# Substitutions in a minibinder against a Rhodobiaceae S4 domain protein

The target is an RNA-binding S4 domain-containing protein from a Rhodobiaceae bacterium.

Target sequence: MLTTTDALAETISAQRVDLWLWHARFAPTRTRASAFVREGRVRINKVKAKRASALVRIGDVITFASPRDVRVIRVEAISDRRLGAPAAAELYTEVGESIPQHN

Starting binder sequence: SLRSALSKLYKKIDLKQVIIAIVKAAAGGSKEMKKKVERDIRKMSESEFINLVIKNAKKIYAPAKIFVKTGSLKAYREDLILLTKAIKAGQ

Predicted starting complex, target first:
Amino acid sequence: MLTTTDALAETISAQRVDLWLWHARFAPTRTRASAFVREGRVRINKVKAKRASALVRIGDVITFASPRDVRVIRVEAISDRRLGAPAAAELYTEVGESIPQHN
Amino acid sequence: SLRSALSKLYKKIDLKQVIIAIVKAAAGGSKEMKKKVERDIRKMSESEFINLVIKNAKKIYAPAKIFVKTGSLKAYREDLILLTKAIKAGQ
Repeated sequence: MLTTTDALAETISAQRVDLWLWHARFAPTRTRASAFVREGRVRINKVKAKRASALVRIGDVITFASPRDVRVIRVEAISDRRLGAPAAAELYTEVGESIPQHN
Repeated sequence: SLRSALSKLYKKIDLKQVIIAIVKAAAGGSKEMKKKVERDIRKMSESEFINLVIKNAKKIYAPAKIFVKTGSLKAYREDLILLTKAIKAGQ
């Protein structure tokens, strides 16, 4: 049984990683976000996310591998909806440099 | 201090209702969990409630700031601004 403190924290500080990626504009759709997780492109705190429903929390570090680069970001906030680009950028900070892909 | 700032704010606005609104707007948690949190908050003394907010200040600050920026919970906009200022000033 969760205390009220734990229940509050769980409610406001956790979100499915596929939703978070979509809300923060790392994927163009929820379906693509889920696919990125299933394809092994997403790590949470260095551990590959096994399900699209895996939870991220404020303070977690996500590694996201795209065809263009690998991004390492810290979750700063969780949104109740998909945000526009300026607001979406406030959901995270870059932990390290993106590694650009050169052809 | 954060406690002093929150005690003053508690007397100025309906801070319990603001926290409940944040909980209801949150993307996480089940419907049942949100109802439990609301019931528990409404039963708390002022002291118990302020302790709850202090323990969760960082986790409350982030969504509150986003809600102000995005216009979510528009009816609570001024109260959310006051809450974020109180938390930031107390850190």

Every structure and outcome here is a computed prediction, and none rests on a binding measurement.

## K69M

The first candidate replaces a lysine in the binder's fourth helix with methionine. The starting design has no reliably modelled pose, so K69 has no contacts that can be assigned.

Predicted affinity is about the same, and the starting design remains the running best. M69 lies against target A87 and E90, but this added hydrophobic contact appears to bring little benefit.

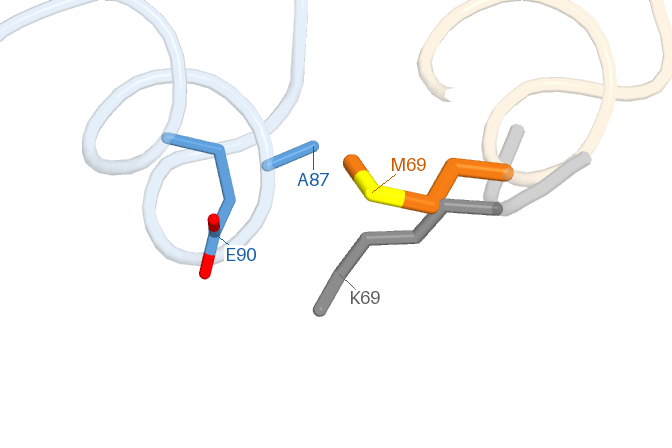
K69M is shown with target A87 and E90, with the old side chain in gray, the new one in orange and target residues in blue. The close-ups each come from a single predicted structure, whose polar contacts are dashed; the text goes by what most predictions agree on, which may be fewer bonds.

## G29Y

Binder G29 lies in the loop between the second and third helices, with no dependable contacts in the starting model.

With tyrosine here, the candidate ranks lower and is set aside. Its pose is also uncertain, so contacts cannot explain the result. The loop may need the backbone freedom that glycine allows.

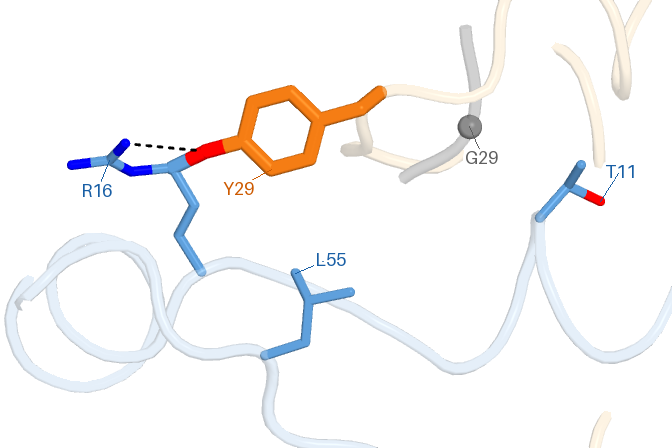
G29Y is shown with target T11, R16 and L55.

## L52Y

This substitution puts an aromatic ring in place of a leucine in the binder's fourth helix. What L52 touches in the starting design is unresolved.

Predicted affinity falls, and leucine stays. The model still finds no settled placement on the target. Tyrosine could be too bulky for the position, though no trustworthy contacts are available to test that idea.

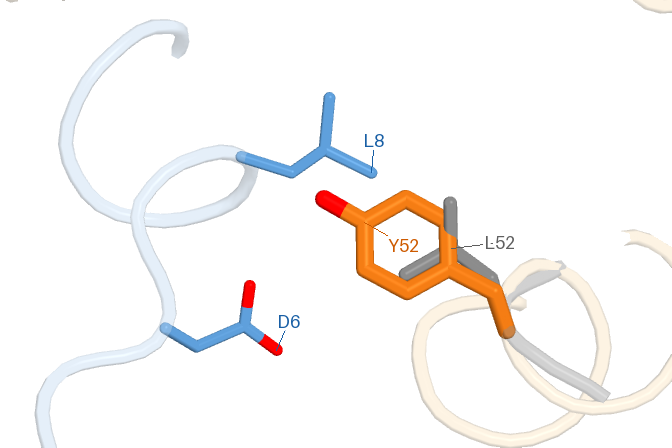
L52Y is shown with target D6 and L8, with the old binder laid onto the new pose.

## P63Q

Binder P63, also without assignable contacts, sits within the fourth helix and is exchanged for glutamine.

The candidate ranks higher and becomes the running best. A defined pose emerges, in which Q63 rests against target I12 and I78 and hydrogen-bonds to the I78 backbone. Two effects probably contribute: removing proline restores a backbone NH to the helix, and glutamine offers an amide that can pair with the target's main chain.

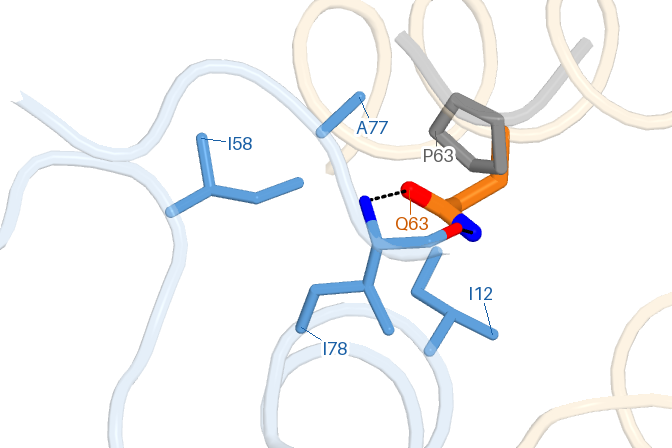
P63Q is shown with target I12, I58, A77 and I78.

## Q63E

Glutamate keeps the shape of binder Q63 but trades its amide for a carboxylate. The glutamine touches target I12 and I78 and bonds to the backbone of the latter.

This is a poorer predicted binder, so Q63 is retained. The pose becomes uncertain again. Since glutamate also removes the original proline, helix repair alone seems insufficient. A charged carboxylate cannot donate a hydrogen bond as the amide can, and it is likely costly to place against isoleucines.

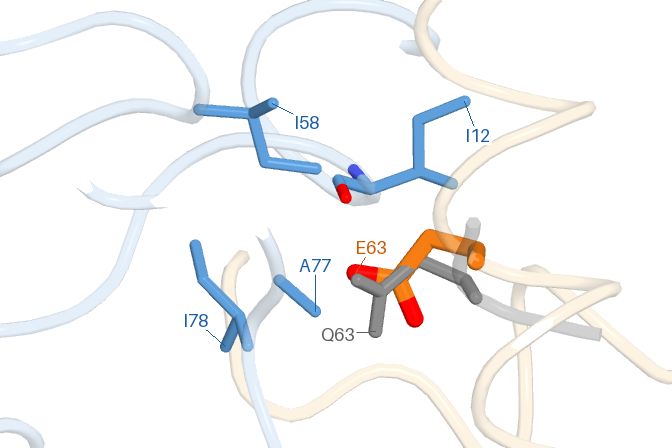
Q63E is shown with target I12, I58, A77 and I78.

## I19F

Binder I19, in the second helix, makes no consistent contact with the target in the running best. The candidate enlarges it to phenylalanine.

Predicted affinity falls sharply, and the substitution is dropped. The complex no longer has a reliable pose. No lost contact of I19 accounts for this, but the ring may disrupt the packing between the binder's own helices.

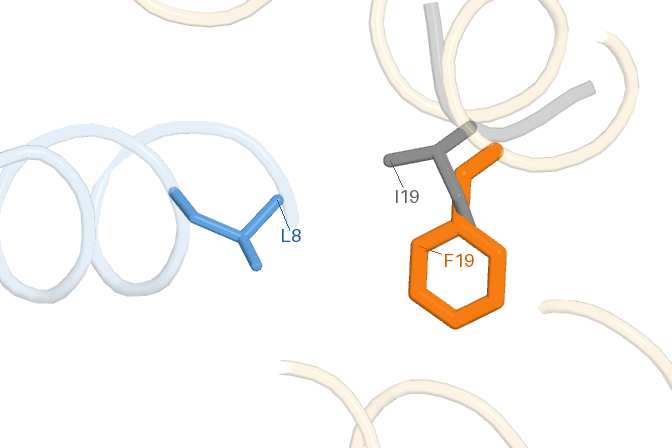
I19F is shown with target L8.

## M44N

Binder M44 lies in the loop after the third helix and leans on target T4. Asparagine is shorter and more polar.

The candidate ranks worse, leaving methionine in place. N44 has no persistent contact with the target, which suggests that the long nonpolar side chain is needed to reach and cover T4.

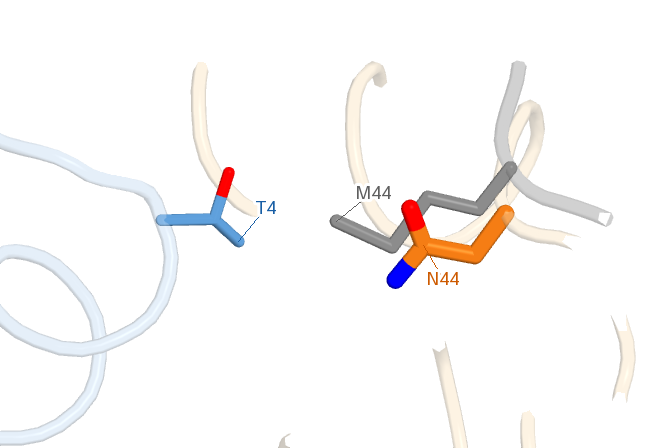
M44N is shown with target T4.

## N56R

From the fourth helix, binder N56 hydrogen-bonds to the backbone of target T5 and sits against L8 and A9. It is replaced with arginine.

Predicted affinity is lower, and N56 stays. The candidate cannot be placed on the target with confidence. A compact amide probably suits this close approach between helices, where a long charged side chain would struggle to make the same backbone bond.

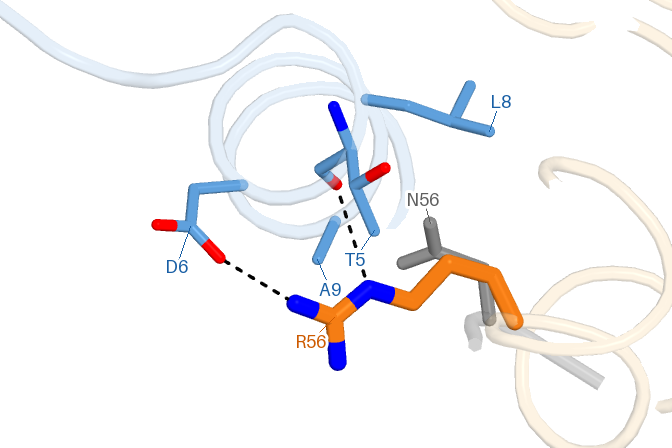
N56R is shown with target T5, D6, L8 and A9.

## D40F

Binder D40, in the third helix, both touches and hydrogen-bonds to target T4. This candidate carries phenylalanine instead.

It ranks far lower and is not carried forward. The defined pose disappears. Phenylalanine's side chain cannot replace the hydrogen bond and needs much more room, and either difference could be responsible.

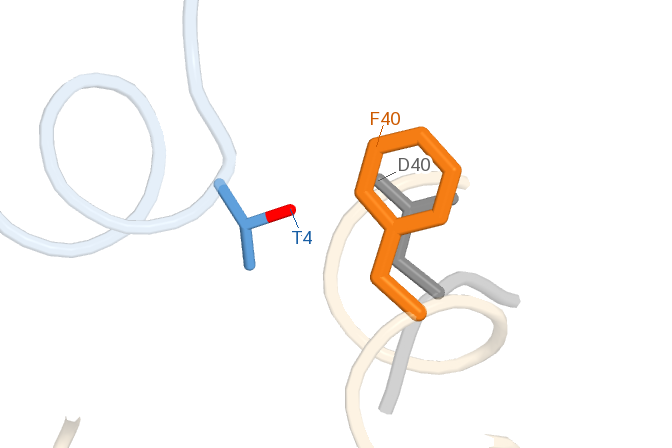
D40F is shown with target T4.

## A27G

Binder A27 lies in the loop just after the second helix, where it only grazes target Q15, I78 and S79. Glycine removes its methyl group.

Predicted affinity rises greatly, and the running best now carries A27G/P63Q. G27 itself only brushes target T11, Q15 and D80, and the more telling changes occur elsewhere. Binder I19 now meets target L8, and binder V23 meets T11 and I12. Binder A26 gives up its contact with target T11, as does binder I66 with target L91. A smaller, more flexible residue at this turn likely lets the second helix settle against the target's N-terminal helix.

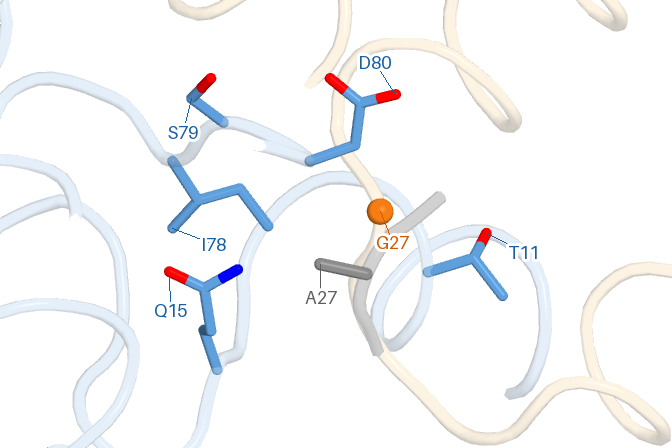
A27G is shown with target T11, Q15, I78, S79 and D80.

## K24L

Binder K24, near the end of the second helix, makes only glancing contact with target D80. The substitution makes it a leucine.

The result is a much poorer predicted binder, and lysine is kept. L24 has no lasting target contact, and the interface shifts. Binder V23 and I60 gain contact with target L8, while binder I19 loses L8 and V23 loses I12. The backbone hydrogen bond between binder A25 and target D80 also goes. The lysine's charge may help orient this helix end toward the acidic D80, although no salt bridge is modelled.

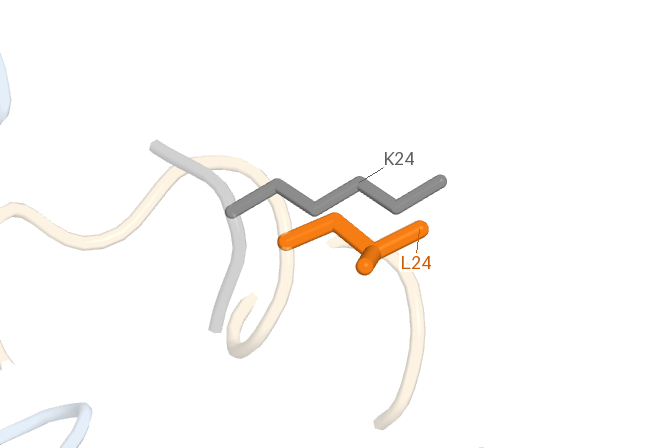
K24L is shown alone, since no target residue is close enough to be drawn.

## A25L

Binder A25, in the second helix, forms a main-chain hydrogen bond with target D80. Leucine adds a branched hydrophobic side chain here.

This candidate ranks far worse, so alanine remains. L25 presses against D80 without the backbone bond. Binder V23 comes away from target T11 and I12, and binder A26 from target I78. New contacts do not compensate: binder G28 makes a backbone bond to target A14, and binder I66 and K69 reach target L91 and A87, respectively. The extra bulk seems to push the helix out of position.

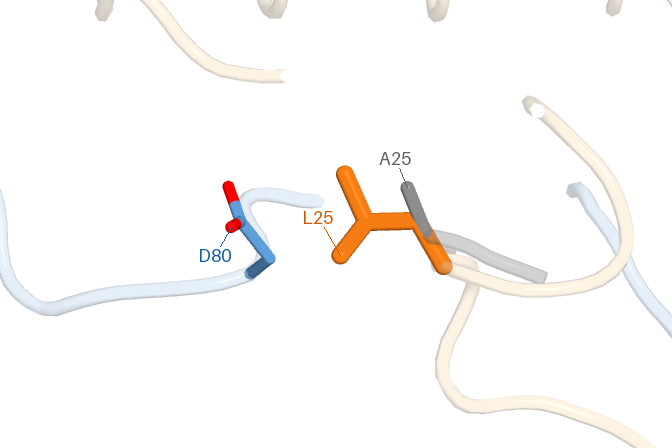
A25L is shown with target D80, with the old binder laid onto the new pose.

## V23L

Binder V23 sits in the second helix against target T11 and I12. Leucine lengthens it by a carbon.

Predicted affinity is essentially unchanged, and the running best keeps valine. L23 contacts target L8 instead. One nonpolar contact apparently substitutes for another along the same face of the target helix.

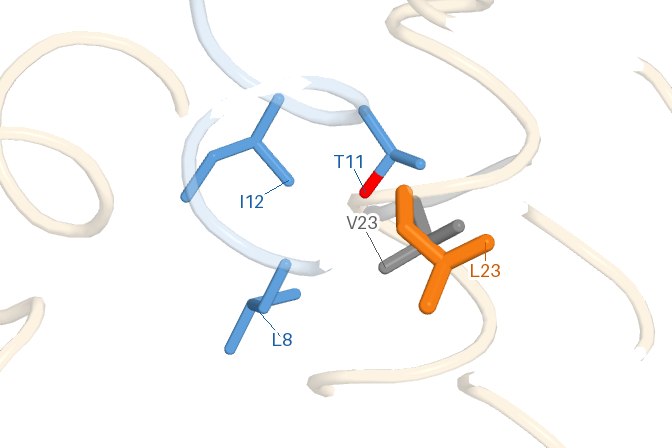
V23L is shown with target L8, T11 and I12.

## I66A

In the fourth helix, binder I66 bridges target A77 and E90. The candidate trims it to alanine.

Predicted affinity is much lower, and I66 is retained. A66 still touches A77 but no longer reaches E90. Farther away, binder I19 loses target L8, and binder V23 loses T11 and I12. Isoleucine's bulk may therefore brace the whole binder in the orientation that seats its second helix.

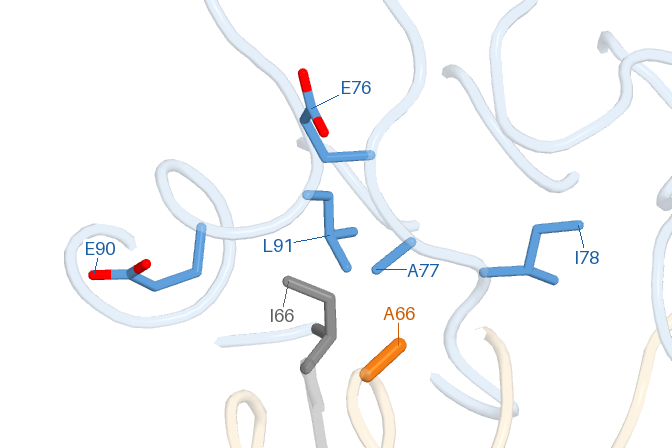
I66A is shown with target E76, A77, I78, E90 and L91.

## K59Y

Binder K59, in the fourth helix, lies across target A9, I12 and S13. It is changed to tyrosine.

The candidate is a better predicted binder, making A27G/K59Y/P63Q the running best. Y59 keeps those contacts and extends to target R57 and I58. The broad ring probably covers this surface more fully than a lysine chain does, and it avoids bringing a positive charge near R57.

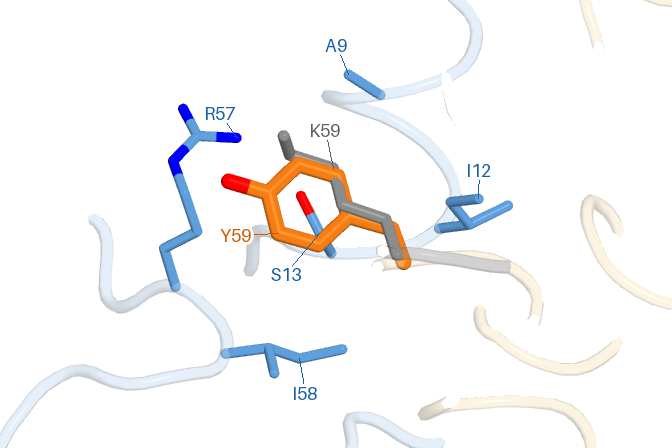
K59Y is shown with target A9, I12, S13, R57 and I58.

## K34T

Binder K34, in the third helix, rests on target T11. Threonine is a short, uncharged replacement.

Predicted affinity drops steeply, and the running best is unchanged. T34 hardly reaches T11. Binder A26 loses its backbone hydrogen bond with target S79, and binder T70 leaves target E90, although binder S72 gains a hydrogen bond to target R81. Lysine's length or charge may help hold the binder in register.

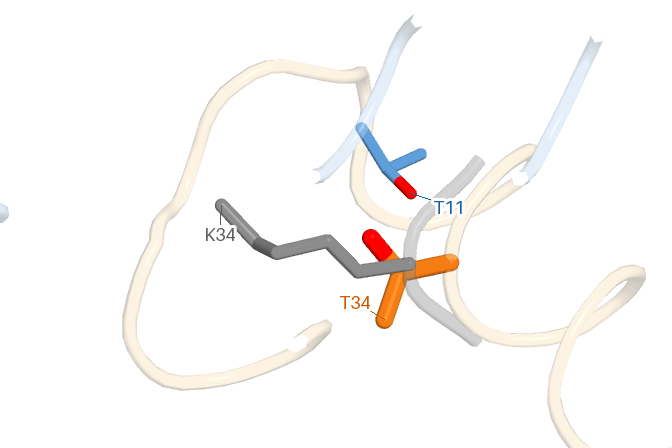
K34T is shown with target T11.

## K34M

Methionine has much of the reach that binder K34 uses to touch target T11, but no charge.

This candidate also ranks far lower and is discarded. M34 preserves the T11 contact, yet binder A25 and A26 lose their backbone bonds to target D80 and S79, respectively, and A26 leaves target I78. Binder I66, F67 and T70 pick up target L91, D80 and L83, in that order. Touching T11 is evidently not enough. The charged amine may matter, though the contacts do not show how.

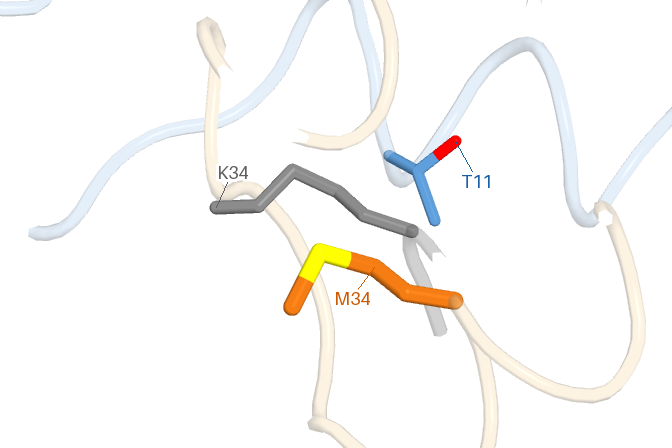
K34M is shown with target T11.

## L52A

In the running best, binder L52 in the fourth helix covers target T4, T5 and L8. Alanine removes most of that side chain.

The candidate ranks about level, and leucine is kept. A52 only skims T5 and L8, so the leucine's packing seems to contribute little. Together with L52Y, which was tried on the starting design, this suggests a position that tolerates shrinking better than enlargement.

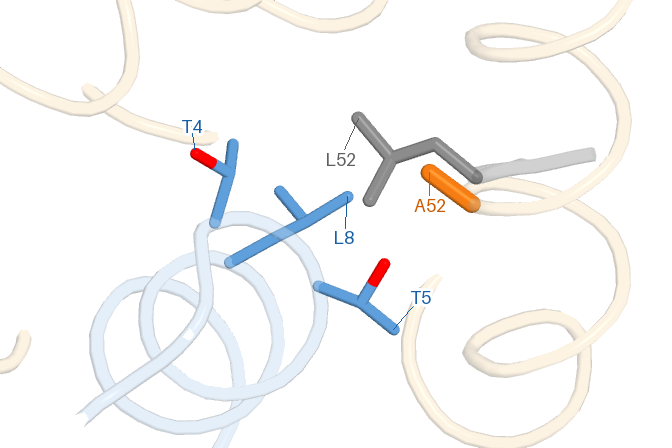
L52A is shown with target T4, T5 and L8.

## K34D

Aspartate shortens binder K34, which lies against target T11, and reverses its charge.

Predicted affinity is far lower, so lysine stays. D34 makes only faint contact with T11. Binder I19 and I22 lose target L8 and I12, respectively, and the backbone bond from binder A26 to target S79 breaks. Every replacement tried at position 34 loses that bond and lacks a positive charge, which points to an indirect role for lysine in maintaining the pose.

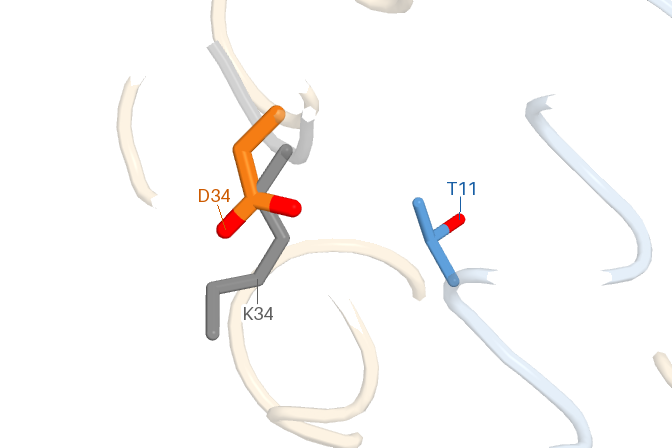
K34D is shown with target T11.

## The final design

The overall best is A27G/K59Y/P63Q. It ranks far higher than the starting design and has a confidently predicted interface.

Final binder sequence: SLRSALSKLYKKIDLKQVIIAIVKAAGGGSKEMKKKVERDIRKMSESEFINLVIKNAKYIYAQAKIFVKTGSLKAYREDLILLTKAIKAGQ

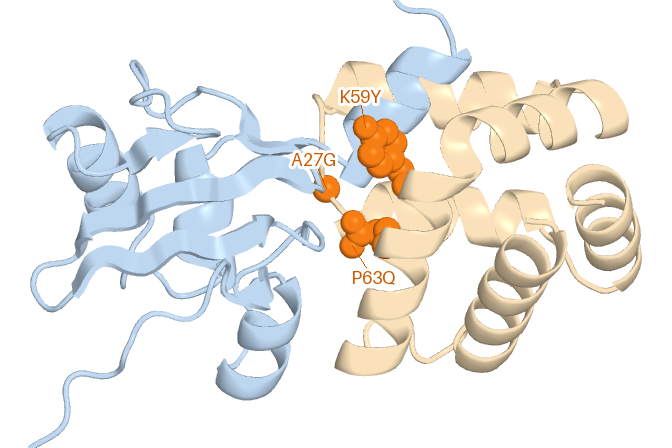
The whole final complex is shown with the target in pale blue, the binder in pale orange and the side chains that differ from the start as orange spheres.

## What the predictions favor for this target

The predictions favor a binder that cradles the target's N-terminal helix, from T4 to S13. Binder I19, I22, V23, M33, V37 and I60 supply nonpolar packing around target A7, L8, T11 and I12, though only positions 19 and 23 among these were varied. Toward the start of that helix, the preferred residues are aspartate at binder 40, methionine at 44 and asparagine at 56, combining hydrogen bonds with close packing. Tyrosine at binder 59 extends the covered surface to target R57 and I58.

The target backbone from I78 to D80 appears to want close hydrogen-bond partners. These are a neutral amide at binder 63 and the main chain of binder A25 and A26, helped by a small side chain at 25 and glycine at 27. Binder 66 needs hydrophobic bulk to span target A77 and E90. Lysines at binder 24 and 34 are favored despite their modest direct contacts.

The changes to avoid are added bulk at binder 19, 25, 40 and 56, proline or glutamate at 63, shortening at 44 or 66, and loss of either of those lysines. Tyrosine at 29 or 52 is also disfavored, on the weaker evidence of uncertain poses. Leucine at 23, alanine at 52 and methionine at 69 make little predicted difference in the designs where they were tried. Overall, preserving the seating of the second helix and its backbone bonds appears to matter more than adding contacts elsewhere.